Interviewer: The target is a thioesterase superfamily protein from Candidatus Omnitrophota: MDSHTIDIRVRYADTDQMGVVYYSNYLVWFEIARTEFFRAIGMEYKKIEEERCIYLPVVEVYCRYKKPAKYDDNIFITTKVKEIGDSKIIFEYEIKKEDRIITIGNTTHVFINKEGKLIPIPEDIKQKLK

The starting nanobody is: QVQLVESGGGLVQAGGSLRLSCTASGRISGIEEYAWFRQAPGKERDRVSAIRRKDGRTWYHDSVKGRFTISRDNAKNTVYLQMNSLKPEDTAVYYCAAAVLIDEELNSVMIYWGQGTQVTVSS

Here is the predicted structure of the unmutated complex.
């Protein structure tokens, strides 16, 4: 199982007035990390949606915030596939600051078509995720 | 365990206004934060605004700052998004989200959201 790591510098725009990152902002970071994970394995969200009309909406997010991320932190986000189901996929994210884990998250996605109906994961996509 | 129902979307001309509402039900005692996200066709879901339930502190994406206002009514478990000076670029499905603290010791949060409401801004 391959993983992919990116780094992000926490900006003031990501934080409240005390320099602490909002819970919902981690979703933005997970999305960025997941997009780069797909790129690293040769799959691009944009092509899957535009050319194949296959969509991967997030239906569930779990986060454990062990320590807050703060303005000007340099954080590393590691993405991996936690589980592959018939029509769903679970990604796991590990966020580190100064080599210590500060956040662990999961996003659950379902595969749907343009009409919003659930579809099985295409075999070519399954093979790339394995 | 938490259901979110959005309302207030529709078709409006550029420069117009809409007010979105989102009511939370179910196991709502742990809600810490509400947020609005939007998703335009062919694009990823973007965070628009957020509000902390207890103290009402707000956050806005730069693209909506000064035009959109988030607010909440804790007695009704409802969050609102007042959208003024609407532009065609604001056209999207808008999703309400709630971050729910599910384990205080672990500081574990589950995030729920609704089915979305369509906002269409014609030029």
């Amino acid at each position: 199982m391959d993983s992919h790591t990116i780094d992000i510098r926490v900006r003031y725009a990501d934080t409240d007035q005390m320099g602490v990152v909002y819970y919902s902002n981690y979703l933005v970071w997970f999305e960025i990390a997941r997009t780069e994970f797909f790129r690293a394995i040769g799959m691009e969200y944009k092509k899957i949606e535009e050319e194949r009309c296959i969509y991967l909406p997030v239906v569930e997010v779990y986060c454990r915030y062990k320590k807050p991320a703060k303005y000007d932190d340099n954080i590393f986000i590691t993405t991996k596939v936690k589980e592959i189901g018939d029509s769903k996929i679970i990604f796991e994210y590990e966020i580190k600051k100064e080599d210590r884990i500060i956040t662990i998250g999961n996003t659950t996605h379902v595969f749907i078509n343009k009409e919003g109906k659930l579809i099985p994961i295409p075999e070519d996509i399954k093979q790339k995720l394995k | 365990q938490v259901q979110l129902v959005e309302s207030g979307g529709g078709l409006v001309q550029a420069g117009g206004s809409l007010r979105l509402s989102c009511t939370a039900s179910g196991r709502i005692s742990g809600i810490e934060e509400y947020a609005w996200f939007r998703q335009a066709p062919g694009k990823e879901r973007d965070r628009v605004s957020a509000i902390r339930r207890k103290d009402g502190r707000t956050w806005y994406h730069d693209s909506v700052k000064g035009r959109f206002t988030i607010s909440r009514d804790n007695a009704k478990n409802t969050v609102y998004l007042q959208m003024n000076s609407l532009k065609p670029e604001d056209t999207a499905v808008y999703y309400c989200a709630a971050a729910v603290l599910i384990d205080e010791e672990l500081n574990s949060v589950m995030i729920y959201w609704g089915q979305g409401t369509q906002v269409t801004v014609s030029s």

How does it sit?

Designer: Its CDR3 pairs backbone to backbone with the target strand at V61, C63 and Y65, while CDR1, CDR2 and the framework meet the target's Y22 to L27 stretch. Numbering runs sequentially along each chain. All structures and binding outcomes here come from computation, not measurement.

Interviewer: Start with R52T, W59Y and L106E. In CDR2, R52 forms a salt bridge with target D16, W59 hydrogen-bonds to A13's backbone, and both lean on Y22. In CDR3, L106 rests on target R64. Does the binder become less sticky?

Designer: No, it is predicted to become stickier, making this the current lead. The D16 bridge from position 52 and the A13 bond go, but Y59 keeps against target Y22 and adds a backbone bond. E106 forms a salt bridge with target R64, plausibly a better partner for arginine than leucine is.

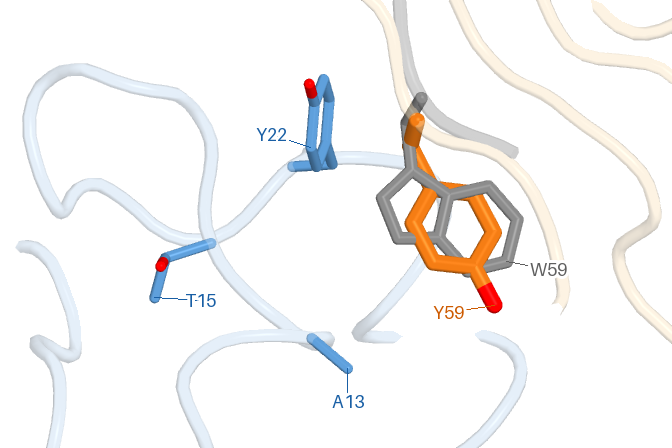
W59Y near target A13, T15 and Y22, with the old side chain gray, the new one orange and target residues blue. These views use one predicted model apiece and draw its polar contacts as dashes; the text follows the consensus of the predictions, so the two can differ.

Interviewer: Next come A99F, V109F and I111V in CDR3. A99 touches target Y23, V109 touches Y23 and Y65, and I111 touches L27 and V61. Is the target bound less tightly?

Designer: No, more tightly in the model, so all are carried forward. F99 spreads across target Y23, S24 and L27, F109 adds packing with Y26 and C63, and V111 keeps the old contacts. The larger rings probably fill this tyrosine-rich surface better, though no edit is tested alone.

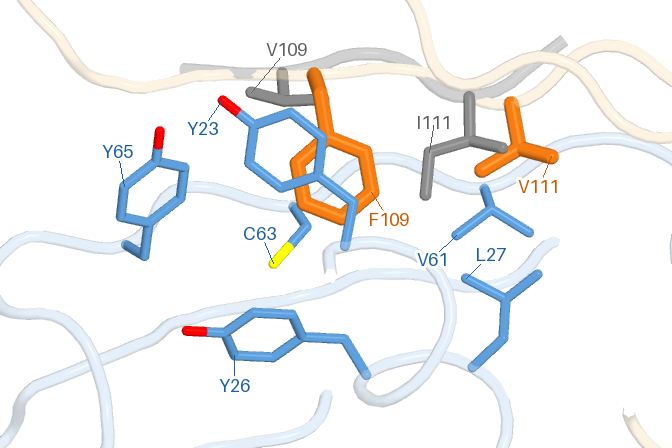
V109F and I111V with target Y23, Y26, L27, V61, C63 and Y65.

Interviewer: Take R57G, E106L and F109Y. CDR2's R57 bridges to target D16, E106 lies against R64, and F109 sits among the tyrosines. Which way is binding pushed?

Designer: Sharply downward, by prediction, with no reliable pose to read contacts from. Removing charged partners for target D16 and R64 could matter, as could putting a hydroxyl into a snug site.

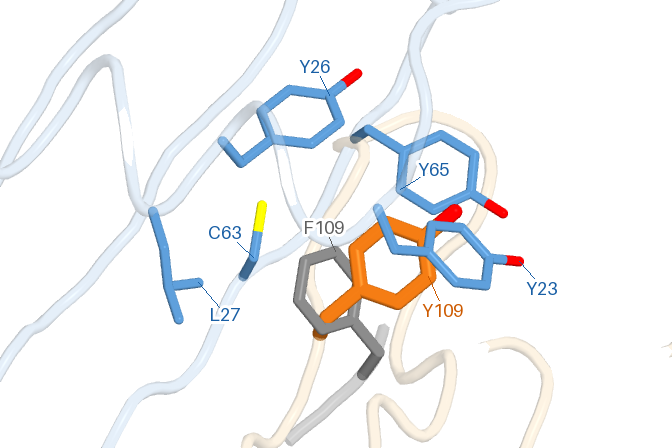
F109Y laid onto the earlier design's pose, with target Y23, Y26, L27, C63 and Y65.

Interviewer: How do E33D and S108A alter the interaction? CDR1's E33 hydrogen-bonds to target Y23 and S24, and CDR3's S108 to Y62.

Designer: The predicted interaction is greatly enhanced, and this becomes the current lead. The shorter D33 only grazes target Y23, A108 nestles against Y62 and R64, and binder N107 gains a hydrogen bond to Y23. Perhaps withdrawing a charged group helps CDR3 settle, and the old hydrogen bonds were worth little.

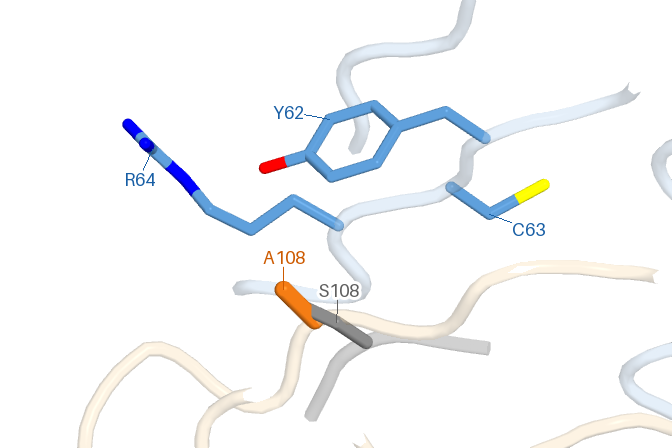
S108A with target Y62, C63 and R64.

Interviewer: Now I28T, R53W and M110K. I28 in CDR1 and R53 in CDR2 have no lasting contact, while CDR3's M110 lies across target E60 and Y62. How well does this bind?

Designer: Probably far less well, the model says. The other positions stay out of contact, while K110 bridges to target E60 but leaves Y62, and binder N107 loses its bond to Y23. An exposed salt bridge may not repay those losses.

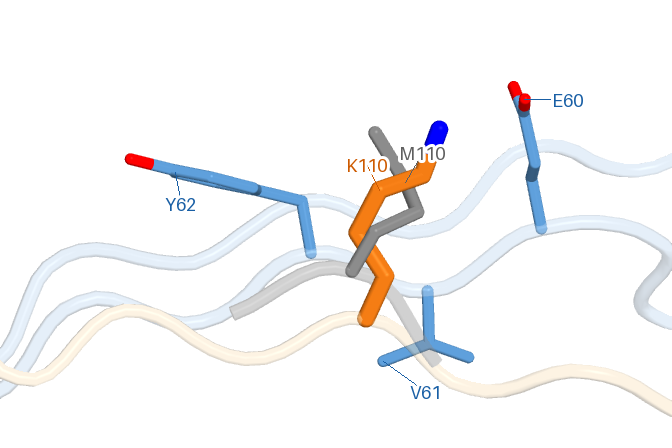
M110K with target E60, V61 and Y62.

Interviewer: Combine M110K instead with Y34W in CDR1 and D55G in CDR2, where neither old residue steadily touches the target. Is the binder less sticky?

Designer: No, it is predicted to be about equally sticky, and the current lead stays. K110 again trades packing for the bridge to target E60, but binder N107 keeps its Y23 bond. So lysine here can be tolerated in some company.

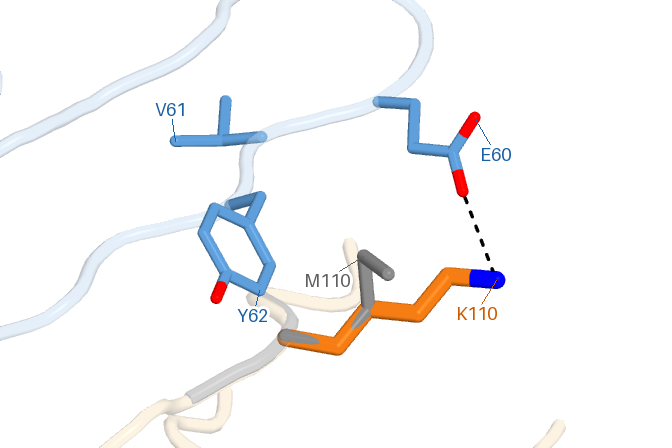
M110K beside target E60, V61 and Y62.

Interviewer: What about Y34W, R53W and M110K, where only the methionine had steady contacts? Is the target held less tightly?

Designer: Yes, much less tightly in the prediction. K110 both bridges to target E60 and touches Y62, yet binder N107's bond to Y23 goes. This differs from the previous variant only by carrying R53W instead of D55G. Neither site contacts the target, so an effect on CDR2's shape is possible.

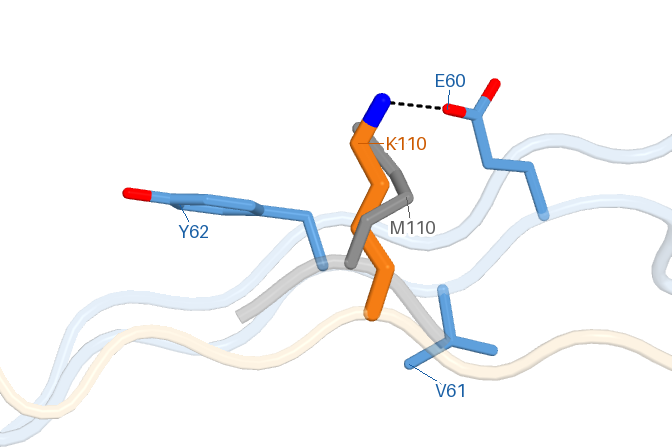
M110K and target residues E60, V61 and Y62.

Interviewer: Pair M110K with K54A, at another CDR2 residue lacking steady contact. Where does binding go?

Designer: Steeply downward, as computed. A54 stays clear, K110 reaches target E60 and Y62, and binder N107 again loses its Y23 bond. That loss may signal a subtly shifted CDR3.

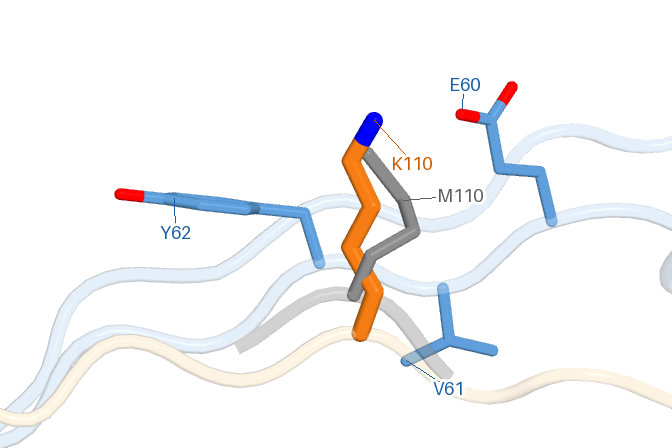
M110K near target E60, V61 and Y62.

Interviewer: And M110K with E32R? In the current lead, CDR1's E32 has no persistent contact. How does the interaction change?

Designer: It is predicted to be greatly diminished. R32 reaches target Y23, and K110 bridges to E60 without touching Y62. Binder N107's bond to Y23 is missing, as in every lysine variant that drops, though that is only a correlation.

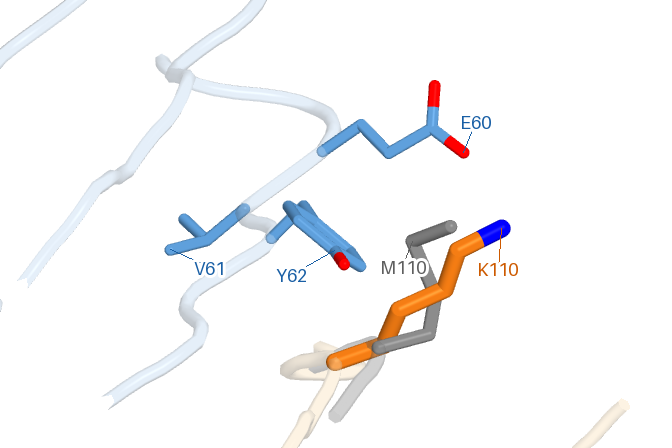
M110K shown against target E60, V61 and Y62.

Interviewer: Consider R57K and N107F. R57 now just brushes target D16, Q17 and M18, while CDR3's N107 hydrogen-bonds to Y23 and the Y65 backbone. How well does this variant bind?

Designer: The expectation is far less well, and no dependable pose emerges. Lysine preserves the charge, whereas phenylalanine cannot make asparagine's side-chain hydrogen bonds, so N107F is the likelier cause.

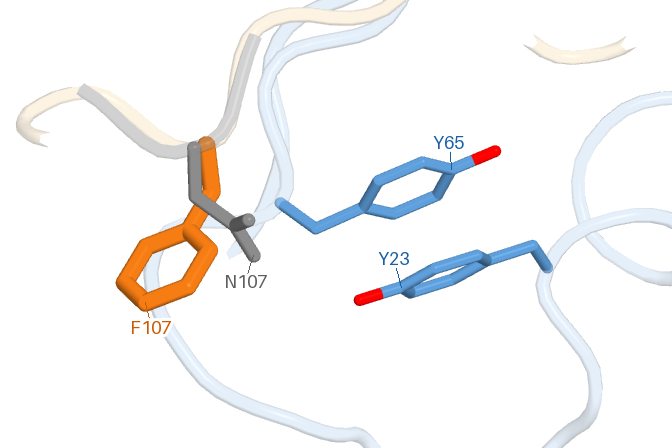
N107F laid onto the earlier design's pose, with target Y23 and Y65.

Interviewer: Then A50P and F109S. CDR2's A50 skims target S24, and F109 presses on Y23 and Y65. Does the binder become less sticky?

Designer: Yes, predicted stickiness falls a long way, and the model cannot place the binder with confidence. Serine would leave the ring's space empty, and proline could distort the binder's own strand.

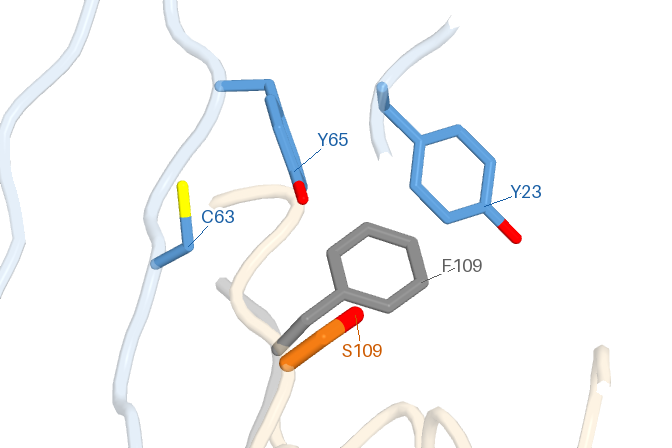
F109S with target Y23, C63 and Y65.

Interviewer: Try F99I, N107H and F109V. All the old residues meet target Y23, and F99 also covers S24 and L27. Is the target bound less tightly?

Designer: Yes, far less tightly in the model. I99 loses target L27, V109 loses Y23, and H107 keeps the backbone pairing with Y65 but not the side-chain bonds. Binder T58 and Y59 also let go of target Y22. The smaller side chains at 99 and 109 probably leave the surface underfilled.

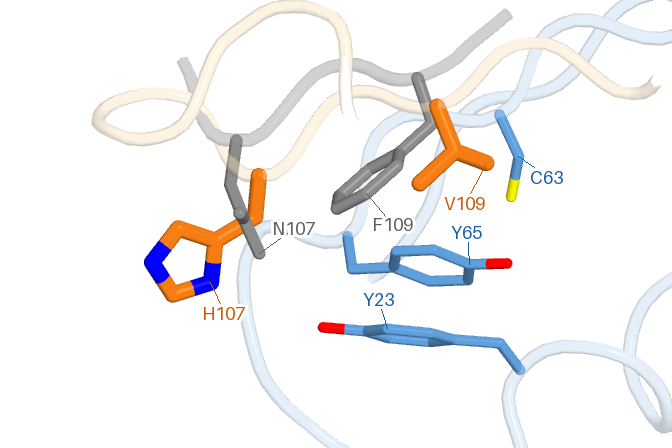
F109V and N107H with target Y23, C63 and Y65.

Interviewer: At those same positions around target Y23, which way do F99L, N107S and F109R push binding?

Designer: Far downward, the prediction says. L99 touches only target Y23. S107 still bonds to the Y65 backbone and R109 rests on Y65, but both lose Y23. A charged, flexible chain seems a poor substitute for a ring between tyrosines.

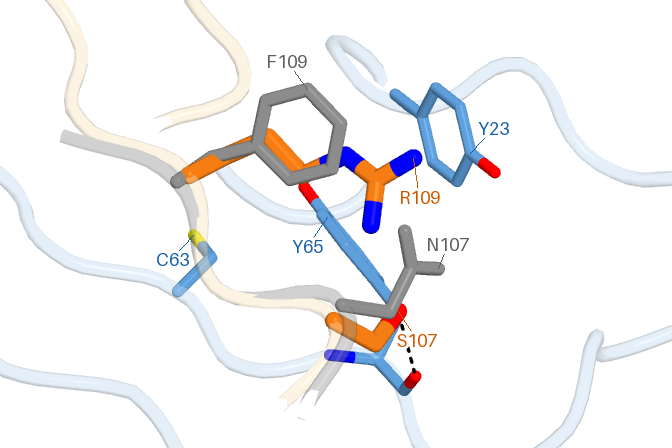
F109R and N107S with target Y23, C63 and Y65.

Interviewer: How do D33M, A50Y and F109I alter things? D33 grazes target Y23, A50 grazes S24, and F109 lies on Y23 and Y65.

Designer: The modelled interaction is greatly diminished. M33 gains packing on target Y23 and S24, Y50 meets Y22, and I109 keeps the old partners. But binder T58 and Y59 lose target Y22, and N107 loses its Y23 bond. The added bulk may displace more useful contacts.

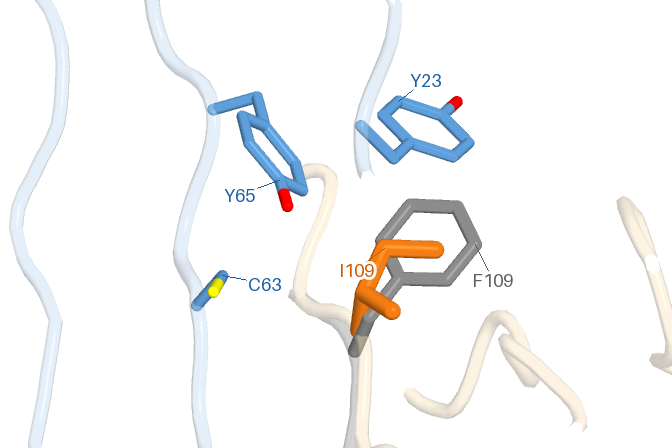
F109I with target Y23, C63 and Y65.

Interviewer: Take T52G, R57Y and F109H. T52 rests on target Y22, R57 brushes the D16 loop, and F109 touches Y23 and Y65. How well does this bind?

Designer: Probably less well, by prediction. G52 loses contact, Y57 picks up target Y22, and H109 retains phenylalanine's partners. A smaller, more polar ring may fit less well, though the CDR2 edits could equally be responsible.

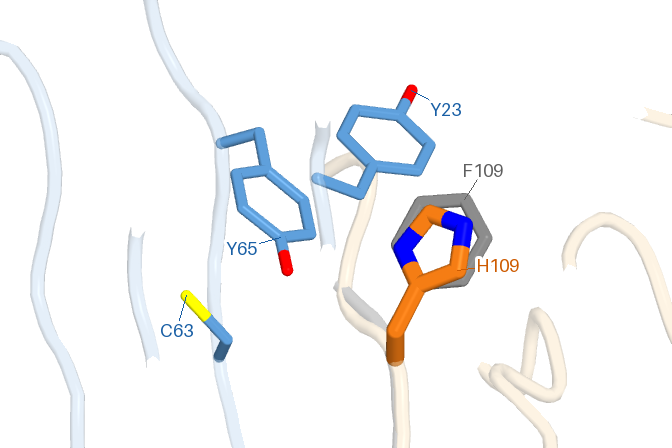
F109H with target Y23, C63 and Y65.

Interviewer: Now T58G, F99I and N107Y. CDR2's T58 makes a backbone bond to target Y22, F99 covers Y23, S24 and L27, and N107 bonds to Y23 and Y65. Is the binder less sticky?

Designer: Yes, it is predicted to be much less sticky. G58 loses target Y22, perhaps through added flexibility, and I99 keeps only Y23. Y107 lies on target Y65 and K66, which apparently cannot make up for the lost bonds and packing.

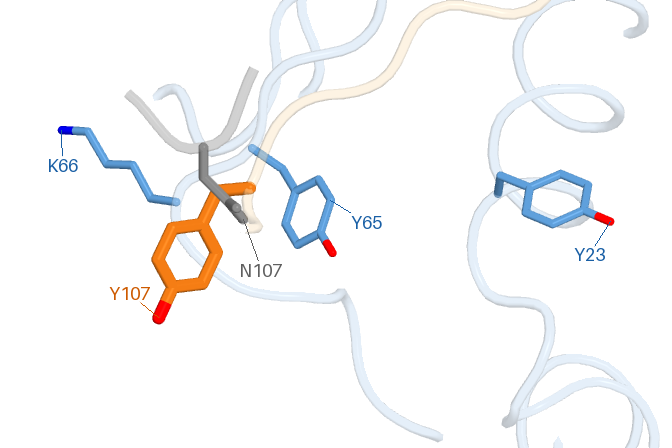
N107Y with target Y23, Y65 and K66.

Interviewer: Which design is best overall?

Designer: The current lead, carrying E33D, R52T, W59Y, A99F, L106E, S108A, V109F and I111V. It has a confidently modelled interface and is predicted to bind far better than the start: QVQLVESGGGLVQAGGSLRLSCTASGRISGIEDYAWFRQAPGKERDRVSAITRKDGRTYYHDSVKGRFTISRDNAKNTVYLQMNSLKPEDTAVYYCAAFVLIDEEENAFMVYWGQGTQVTVSS

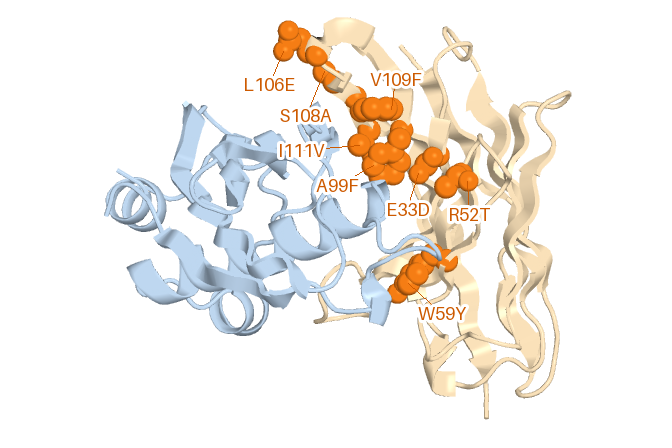
The final complex, with the target pale blue, the binder pale orange and side chains that differ from the start as orange spheres.

Interviewer: What does this target want from a binder?

Designer: The predictions favor a CDR3 whose positions 107, 109 and 111 pair with the target strand, with phenylalanines at 99 and 109 against target Y23 and its neighbors. They favor asparagine at 107 for hydrogen bonds, glutamate at 106 facing target R64, a small alanine at 108 and methionine at 110 over target Y62. Binder T52, T58 and Y59 hold target Y22, and framework R47 bonds to S24 and N25.

They disfavor variants that replace either phenylalanine or N107, or add bulk at 33 and 50, and lysine at 110 brings no gain despite its salt bridge. Since the edits all come in groups, these preferences for single positions remain inferences.